Scientist: One arginine on a helix of this target lies under a tryptophan of the binder, with a glutamate of the binder paired to its charge. What surrounds it? The target is the killer suppression protein HigA from Acetobacteraceae, possibly one domain of it, and the binder is a 74-residue minibinder.
Target sequence: MEIAFRSKALRAVCLSGEDMDEQYGAEGAAALRGRLADMRAAECLGDVPLVTLLPSAADTAEASIEIGEGLRLVVKANHKRPPTLRDGNIDWPGVHRILIQRVESSDA
Starting binder sequence: MSLREELAAALAEYARLARRGREELARMENVPGRPPPDAPDDPDTYYLPEEVERLWREQGRVRRRILELRRALA

Predicted complex (target, then binder):
């Protein structure tokens, strides 16, 4: 599926192996690269292997994806009209365009 | 080719793609990406160049194959 970024800085870090290693550590960066590659190869979020996706209670337009290594991705659905359930909530497994808002660390 | 040999080949392929990807990604850092036709009109959305998208997709296919081979050998 398609992956986009909220800022030039976030895109630049994700495109640079050195910057990603510096910002997240070698293990965190490897986990992030692997998860981004898994997402890029899948047709939609429901097809990503071993994904743990948690819709945000504070912002229903956001969800977080566990990366491991103390990191998570905060994402939005990057659709003009995202796939929706009958209750109006986003059908996250059906999302096939992702906007990465930020990478969060639980211990930094 | 045996499943173990296929797994070894897939791991080696992923290692090659990872090394090559770091070099190519650095070269593409300032190359703009193209928004898809049905993307929201949002100027604060930054897309990947096509070559980076292709490389990430290839890496993900190899990672998925590694997962499948490890399950088959378990």
């Amino acid at each position: 599926m398609e992956i986009a970024f909220r800022s030039k800085a976030l895109r630049a870090v994700c495109l640079s192996g050195e910057d990603m290693d510096e910002q997240y550590g070698a293990e965190g960066a490897a986990a992030l690269r692997g998860r981004l590659a898994d997402m890029r190869a899948a047709e939609c979020l429901g097809d990503v292997p071993l994904v743990t996706l948690l819709p945000s209670a504070a912002d229903t337009a956001e969800a977080s994806i566990e990366i491991g290594e103390g990191l998570r991705l905060v994402v939005k659905a990057n659709h003009k009209r995202p796939p929706t359930l009958r209750d109006g909530n986003i059908d996250w497994p059906g999302v096939h365009r992702i906007l990465i808002q930020r990478v969060e660390s639980s211990d930094a | 080719m045996s499943l173990r040999e296929e797994l070894a080949a897939a791991l080696a392929e992923y290692a090659r793609l990872a090394r090559r990807g770091r070099e190519e990604l650095a070269r593409m850092e300032n190359v703009p990406g193209r928004p898809p036709p049905d993307a929201p009109d949002d100027p604060d959305t930054y897309y990947l160049p096509e070559e980076v998208e292709r490389l990430w997709r290839e890496q993900g296919r190899v990672r998925r194959r590694i997962l499948e081979l490890r399950r088959a050998l378990a």

Colleague: That arginine is the target's R40, held by the binder's W56 and E53. Nearby, the target offers an oily patch (I3, F5, L15, L36), several other arginines (R6, R11, R33, R97) and an acidic residue, D38. In the starting model, the binder's helix 2 covers R40 and the oily patch, its helix 1 runs beside L15, and the loop between them follows the target's strands. Structures and binding changes alike are computed, not measured, so whether any of these designs really binds is unknown.

Scientist: Start with the loop. With P40R, would the binder hold onto the target more firmly?

Colleague: Yes, more firmly, by prediction. In the parent, P40 rests against the target's N78, H79 and K80. The arginine keeps those neighbours and adds a hydrogen bond to N78, which a proline side chain cannot make. That probably outweighs the cost of sitting near another positive charge, the target's R6. P40R is carried forward.

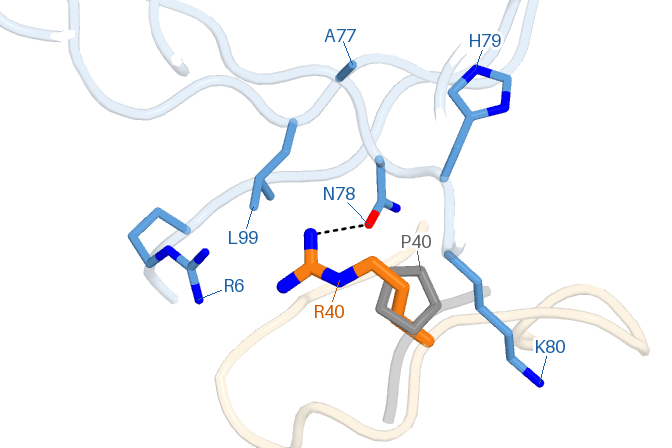
Close-up of P40R, with the old side chain in gray, the new one in orange and the target's R6, A77, N78, H79, K80 and L99 in blue. Only one of the repeated predictions is pictured each time, with dashes for its possible hydrogen bonds; only those that persist from model to model count as bonds in the text.

Scientist: Next I would like to know how V31Y+G60L, one replacement in the loop and one on helix 2, compares with the parent in affinity.

Colleague: It is predicted to match the parent closely, so the parent stays as it is. Residue 31 holds the target's R11 through its backbone, and that hydrogen bond survives the change to tyrosine. G60 makes only slight contact with the target, while L60 lies against A37 and R40. The added contact may be offset by small losses elsewhere, such as R22 leaving the target's G17.

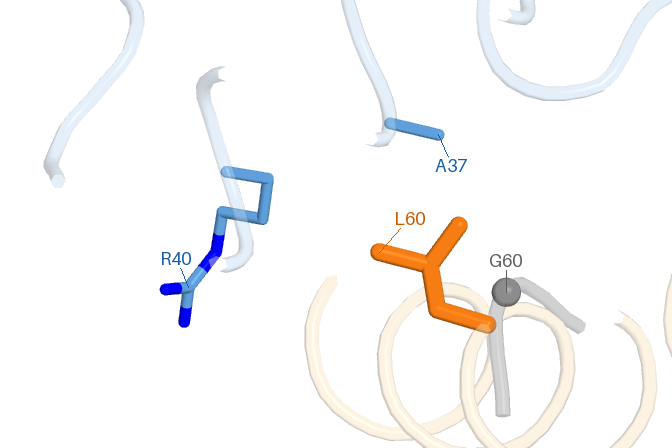
Close-up of G60L, with the old binder laid onto the new pose and the target's A37 and R40 shown.

Scientist: Is the effect of R22M, on helix 1, positive, negative or null?

Colleague: Negative, and strongly so in the model. In the parent, R22 sits against the target's G17. M22 turns to A12 and L15 instead, which looks like a reasonable oily contact. However, the backbone hydrogen bonds from the binder's E29 and V31 to the target's R11 both disappear. Losing them is the likelier reason for the drop, rather than methionine being unsuitable in itself. The parent keeps R22.

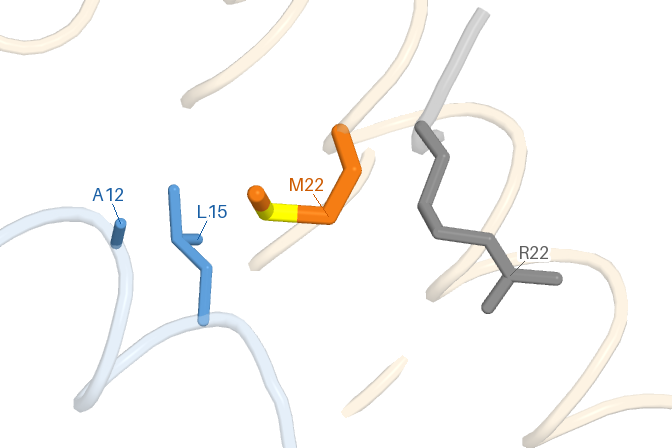
Close-up of R22M, with the old binder laid onto the new pose and the target's A12 and L15 shown.

Scientist: Label P36I+P49I+R71Q as gain, loss or neutral. The first two are in the loop, the third near the end of helix 2.

Colleague: Loss, and a large one as predicted. I36 still touches the target's E2 and R97, just as P36 does. I49 loses the contact that the binder's P49 makes with the target's R11, and Q71 gives up a slight touch on L50. The backbone hydrogen bond from the binder's D44 to the target's R6 goes too. Those losses may explain the result, but the three replacements can't be separated. The parent is unchanged.

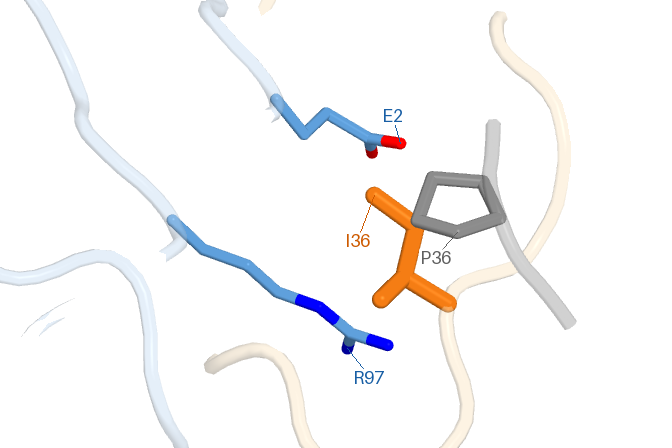
Close-up of P36I, with the target's E2 and R97 shown.

Scientist: I've been asked to check W56E+R57Q, both on helix 2. Is it a better binder than the parent?

Colleague: No, it's predicted to be much poorer, and the model can't place either new side chain reliably. W56 spreads over the target's I3, F5, L15, L36 and R40. R57 lies along R40 and A41 despite the like charge of R40. A charged glutamate is a poor substitute for a large aromatic ring on a mostly oily surface, which probably matters here, though R57Q may contribute. Neither is kept.

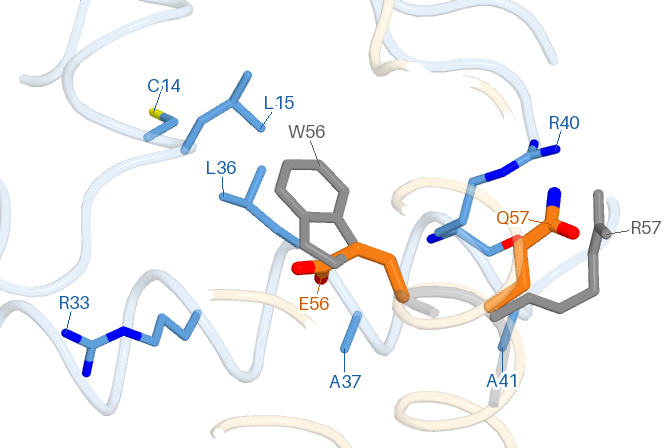
Close-up of W56E and R57Q, with the variant laid onto the earlier design's pose and the target's C14, L15, R33, L36, A37, R40 and A41 shown.

Scientist: Briefly: R40A+T45V+R63M and binding? That is two loop positions and one on helix 2.

Colleague: It impairs binding badly, according to the model. A40 loses the arginine's side-chain contacts with H79 and K80, though its backbone now bonds to the backbone of N78. V45 settles against the target's L99. In the parent, R63 forms a salt bridge with the target's D38 and a hydrogen bond to the backbone of G34. M63 can make neither, and rests on R33 and A37. Lost polar contacts are a plausible cause, but the variant doesn't say which replacement costs most. The parent stands.

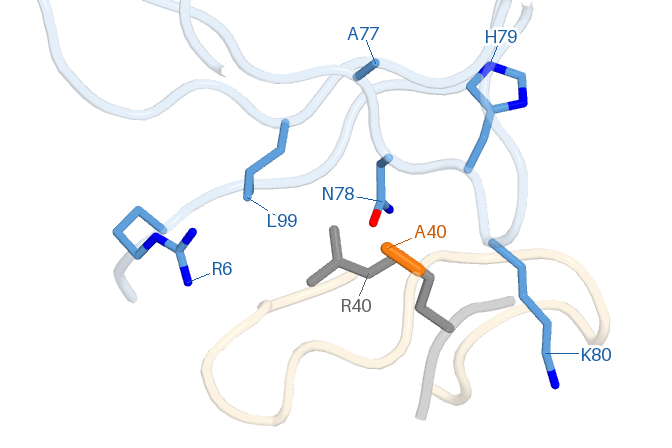
Close-up of R40A, with the target's R6, A77, N78, H79, K80 and L99 shown.

Scientist: Then take position 63 alone. With R63T, would the binder hold on more firmly?

Colleague: No, less firmly, by a clear margin in the prediction. T63 touches the target's R33 and A37 but has neither the charge to pair with D38 nor the bond to G34. The whole pose shifts, and the backbone bond from the binder's E29 to R11 is lost. Since this is a single replacement, the drop belongs to it, and the missing charge is a likely reason. R63 stays.

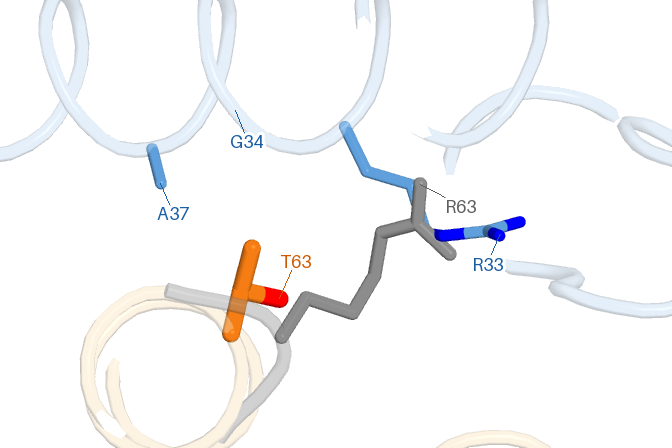
Close-up of R63T, with the old binder laid onto the new pose and the target's R33, G34 and A37 shown.

Scientist: Lysine would keep the charge. How does A39S+R63K+L67F, with one loop and two helix 2 positions, compare with the parent?

Colleague: It falls far short in the model. K63 still lies against G34, but the salt bridge with the target's D38 and the hydrogen bond are gone. So a positive charge at 63 may not be enough on its own. F67 loses the leucine's hold on the target's P49 and L50, S39 makes no lasting contact, and the binder's own D38 loses its salt bridge with R97. The blame can't be divided among the three, and none is carried forward.

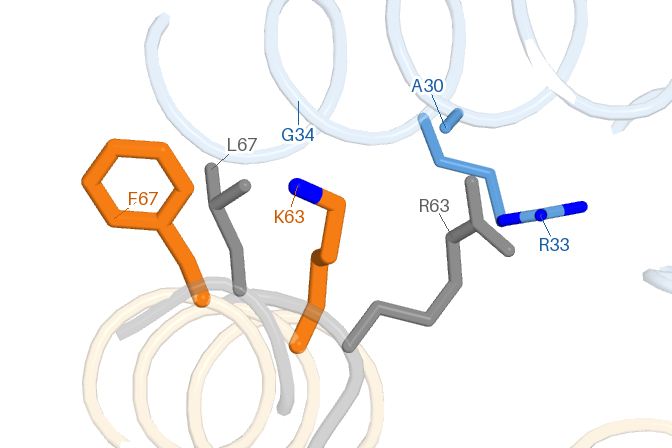
Close-up of R63K and L67F, with the old binder laid onto the new pose and the target's A30, R33 and G34 shown.

Scientist: Is the effect of P49K+W56F positive, negative or null? This one leaves an aromatic ring at 56.

Colleague: Negative, again by a large predicted margin. Neither new side chain can be placed with confidence, so the contacts offer little explanation. Phenylalanine is smaller than tryptophan and may not cover the same stretch from I3 to R40. K49 replaces a proline that touches the target's R11, so it could share the blame. The parent keeps both original residues.

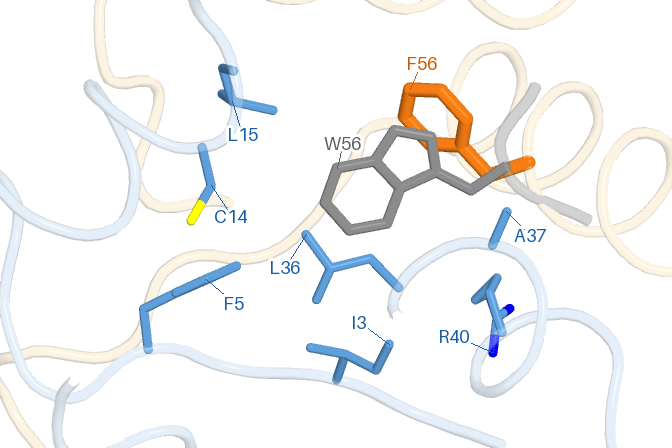
Close-up of W56F, with the variant laid onto the earlier design's pose and the target's I3, F5, C14, L15, L36, A37 and R40 shown.

Scientist: Back to 63, with an oily side chain and no companions. Is R63L a gain, a loss or neutral?

Colleague: Loss, and a large one by prediction. L63 sits against the target's R33 and A37, while the salt bridge with D38 and the hydrogen bond to G34 vanish. Leucine has no polar group to replace them, which fits the result. The backbone bond from the binder's E29 to R11 goes as well. The parent is still the P40R design.

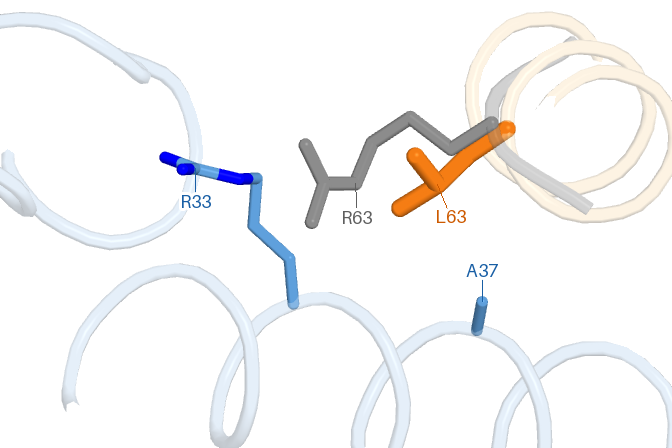
Close-up of R63L, with the target's R33 and A37 shown and the old binder laid onto the new pose.

Scientist: I also need to check N30T+P49E+E53D, two loop positions and one on helix 2. Is it the better binder?

Colleague: No, it's expected to be much the poorer one. D53 keeps the salt bridge with the target's R40 but loses the closer contact along it, perhaps because aspartate is shorter. E49 finds no stable partner, even with the positive R11 nearby, and T30 loses a slight touch on K8. The binder's E29 also drops its backbone bond to R11. The three can't be told apart, and the parent remains.

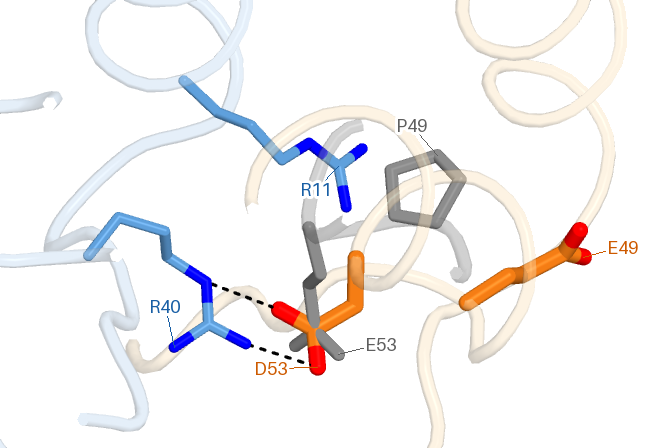
Close-up of E53D and P49E, with the target's R11 and R40 shown.

Scientist: Briefly: L48W+E53A+R64F and binding? The first is in the loop, the others on helix 2.

Colleague: It impairs binding severely in the model, and none of the three new side chains has a dependable position. In the parent, L48 covers the target's F5, E53 pairs with R40, and R64 bonds to the backbone of D47. Alanine and phenylalanine can't replace those polar contacts, a likely part of the problem, though W48 may add to it. Nothing is kept.

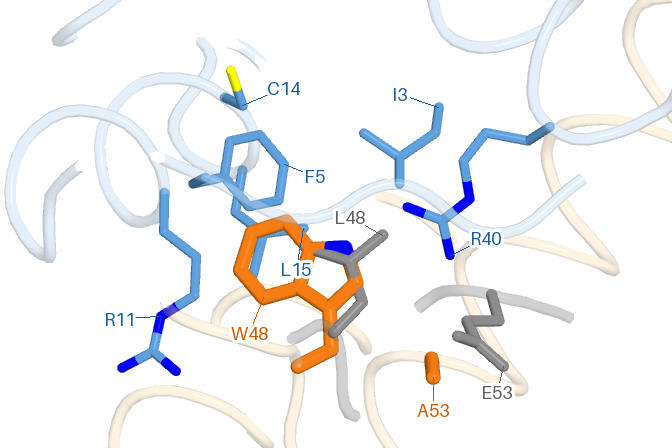
Close-up of L48W and E53A, with the target's I3, F5, R11, C14, L15 and R40 shown.

Scientist: With P36F+E53R+R71Q, would the binder hold on more firmly?

Colleague: No, far less firmly, as predicted. F36 keeps the proline's contacts with the target's E2 and R97. R53 loses the salt bridge with the target's R40 and only grazes E2. Putting a positive charge where a negative one paired with an arginine is the most natural explanation, though the trio isn't separated. The parent is unchanged.

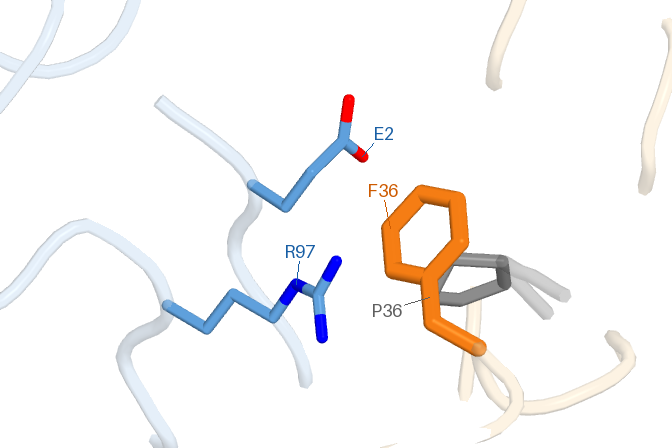
Close-up of P36F, with the target's E2 and R97 shown.

Scientist: How does R22M+T45I+L67F compare with the parent? It spans helix 1, the loop and helix 2.

Colleague: It outperforms the parent, by prediction, and all three replacements are carried forward. This time M22 stays against the target's G17, and the backbone bonds to R11 aren't disturbed. I45 settles on L99, where T45 made only light contact, and F67 keeps the leucine's place on the target's P49 and L50. The oily match between I45 and L99 may help, but no single replacement can claim the gain.

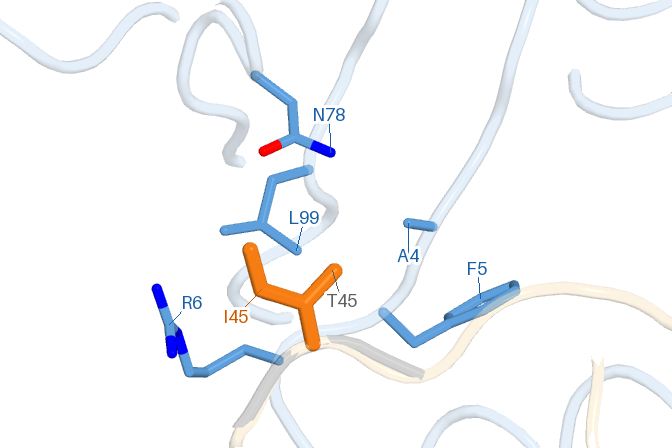
Close-up of T45I, with the target's A4, F5, R6, N78 and L99 shown.

Scientist: From that new parent, is the effect of L48V+R64H positive, negative or null?

Colleague: Null, as far as the model can tell. V48 still covers F5, as a smaller oily side chain can. H64 swaps its hydrogen bond from the backbone of D47 to that of the target's D38, and touches A41, A42 and P49. Y47 gains a bond to N78, while M22 leaves G17. Gains and losses seem to balance, and the parent keeps L48 and R64.

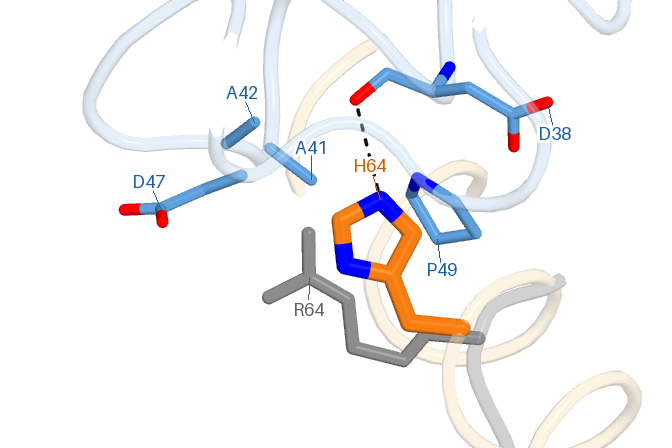
Close-up of R64H, with the target's D38, A41, A42, D47 and P49 shown.

Scientist: Label E29I+Q59M, one on each helix, as gain, loss or neutral.

Colleague: Gain, in the prediction, and both are carried forward. I29 keeps the backbone bond to R11 and lies against the target's A12 and L15. E29 had sat near the like charge of D19. M59 covers A37, which Q59 only grazed, and the backbone of A26 now bonds to that of L15. More oily contact is a reasonable explanation, though the two shares are unknown.

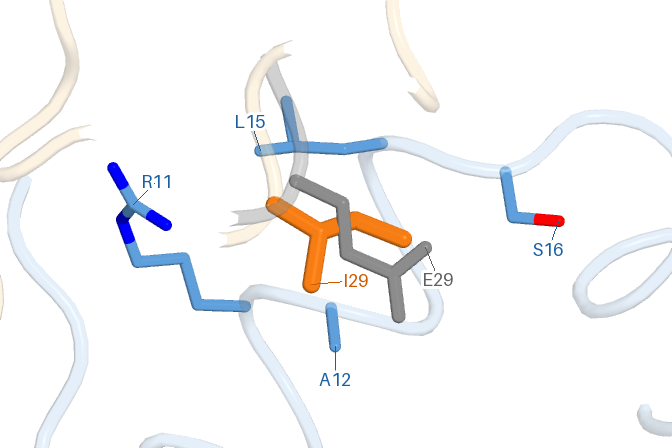
Close-up of E29I, with the target's R11, A12, L15 and S16 shown.

Scientist: So which design is best overall?

Colleague: This last one, predicted to bind far better than the start. It carries R22M, E29I, P40R, T45I, Q59M and L67F.
Final binder sequence: MSLREELAAALAEYARLARRGMEELARMINVPGRPPPDARDDPDIYYLPEEVERLWREMGRVRRRIFELRRALA

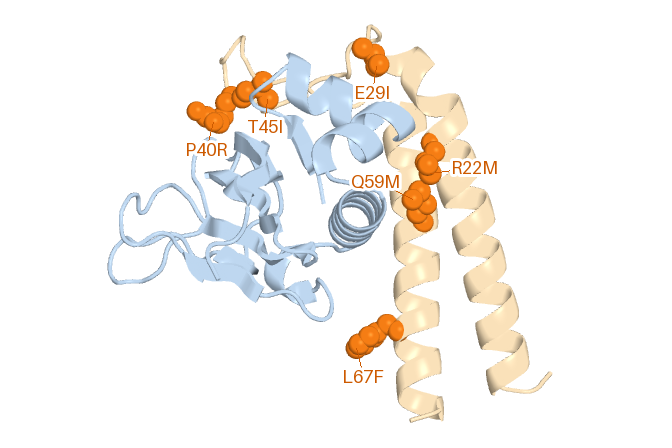
The whole final complex, with the target in pale blue, the binder in pale orange and the side chains that differ from the start as orange spheres.

Scientist: What does this target want from a binder, then?

Colleague: The predictions favor an arginine at 63 most clearly. It reaches D38 and G34 on the target, and threonine or leucine alone there is costly. Methionine and lysine also appear only in losing variants. At 40, arginine beats proline on its own, by bonding to N78.

They also favor keeping tryptophan at 56 over the oily patch and R40, and glutamate at 53 as R40's charge partner. Every replacement tried at either position loses, though always in company. The binder's P49 has the same record, so it is best left alone.

Facing A12, L15, A37 and L99, oily side chains at 29, 59 and 45 look favorable, with the credit shared among joint replacements. Positions 22 and 67 depend on context: M22 loses alone and F67 loses in one group, yet both belong to the best design. Valine at 48 and histidine at 64 are tolerated together.

What to avoid is trading R63's polar contacts for oily ones, putting a positive charge opposite the target's R40, or disturbing the backbone bonds to R11. The binder's D38 and D42 pair with the target's R97 and R6. Neither has been varied, so keeping them is only a sensible default.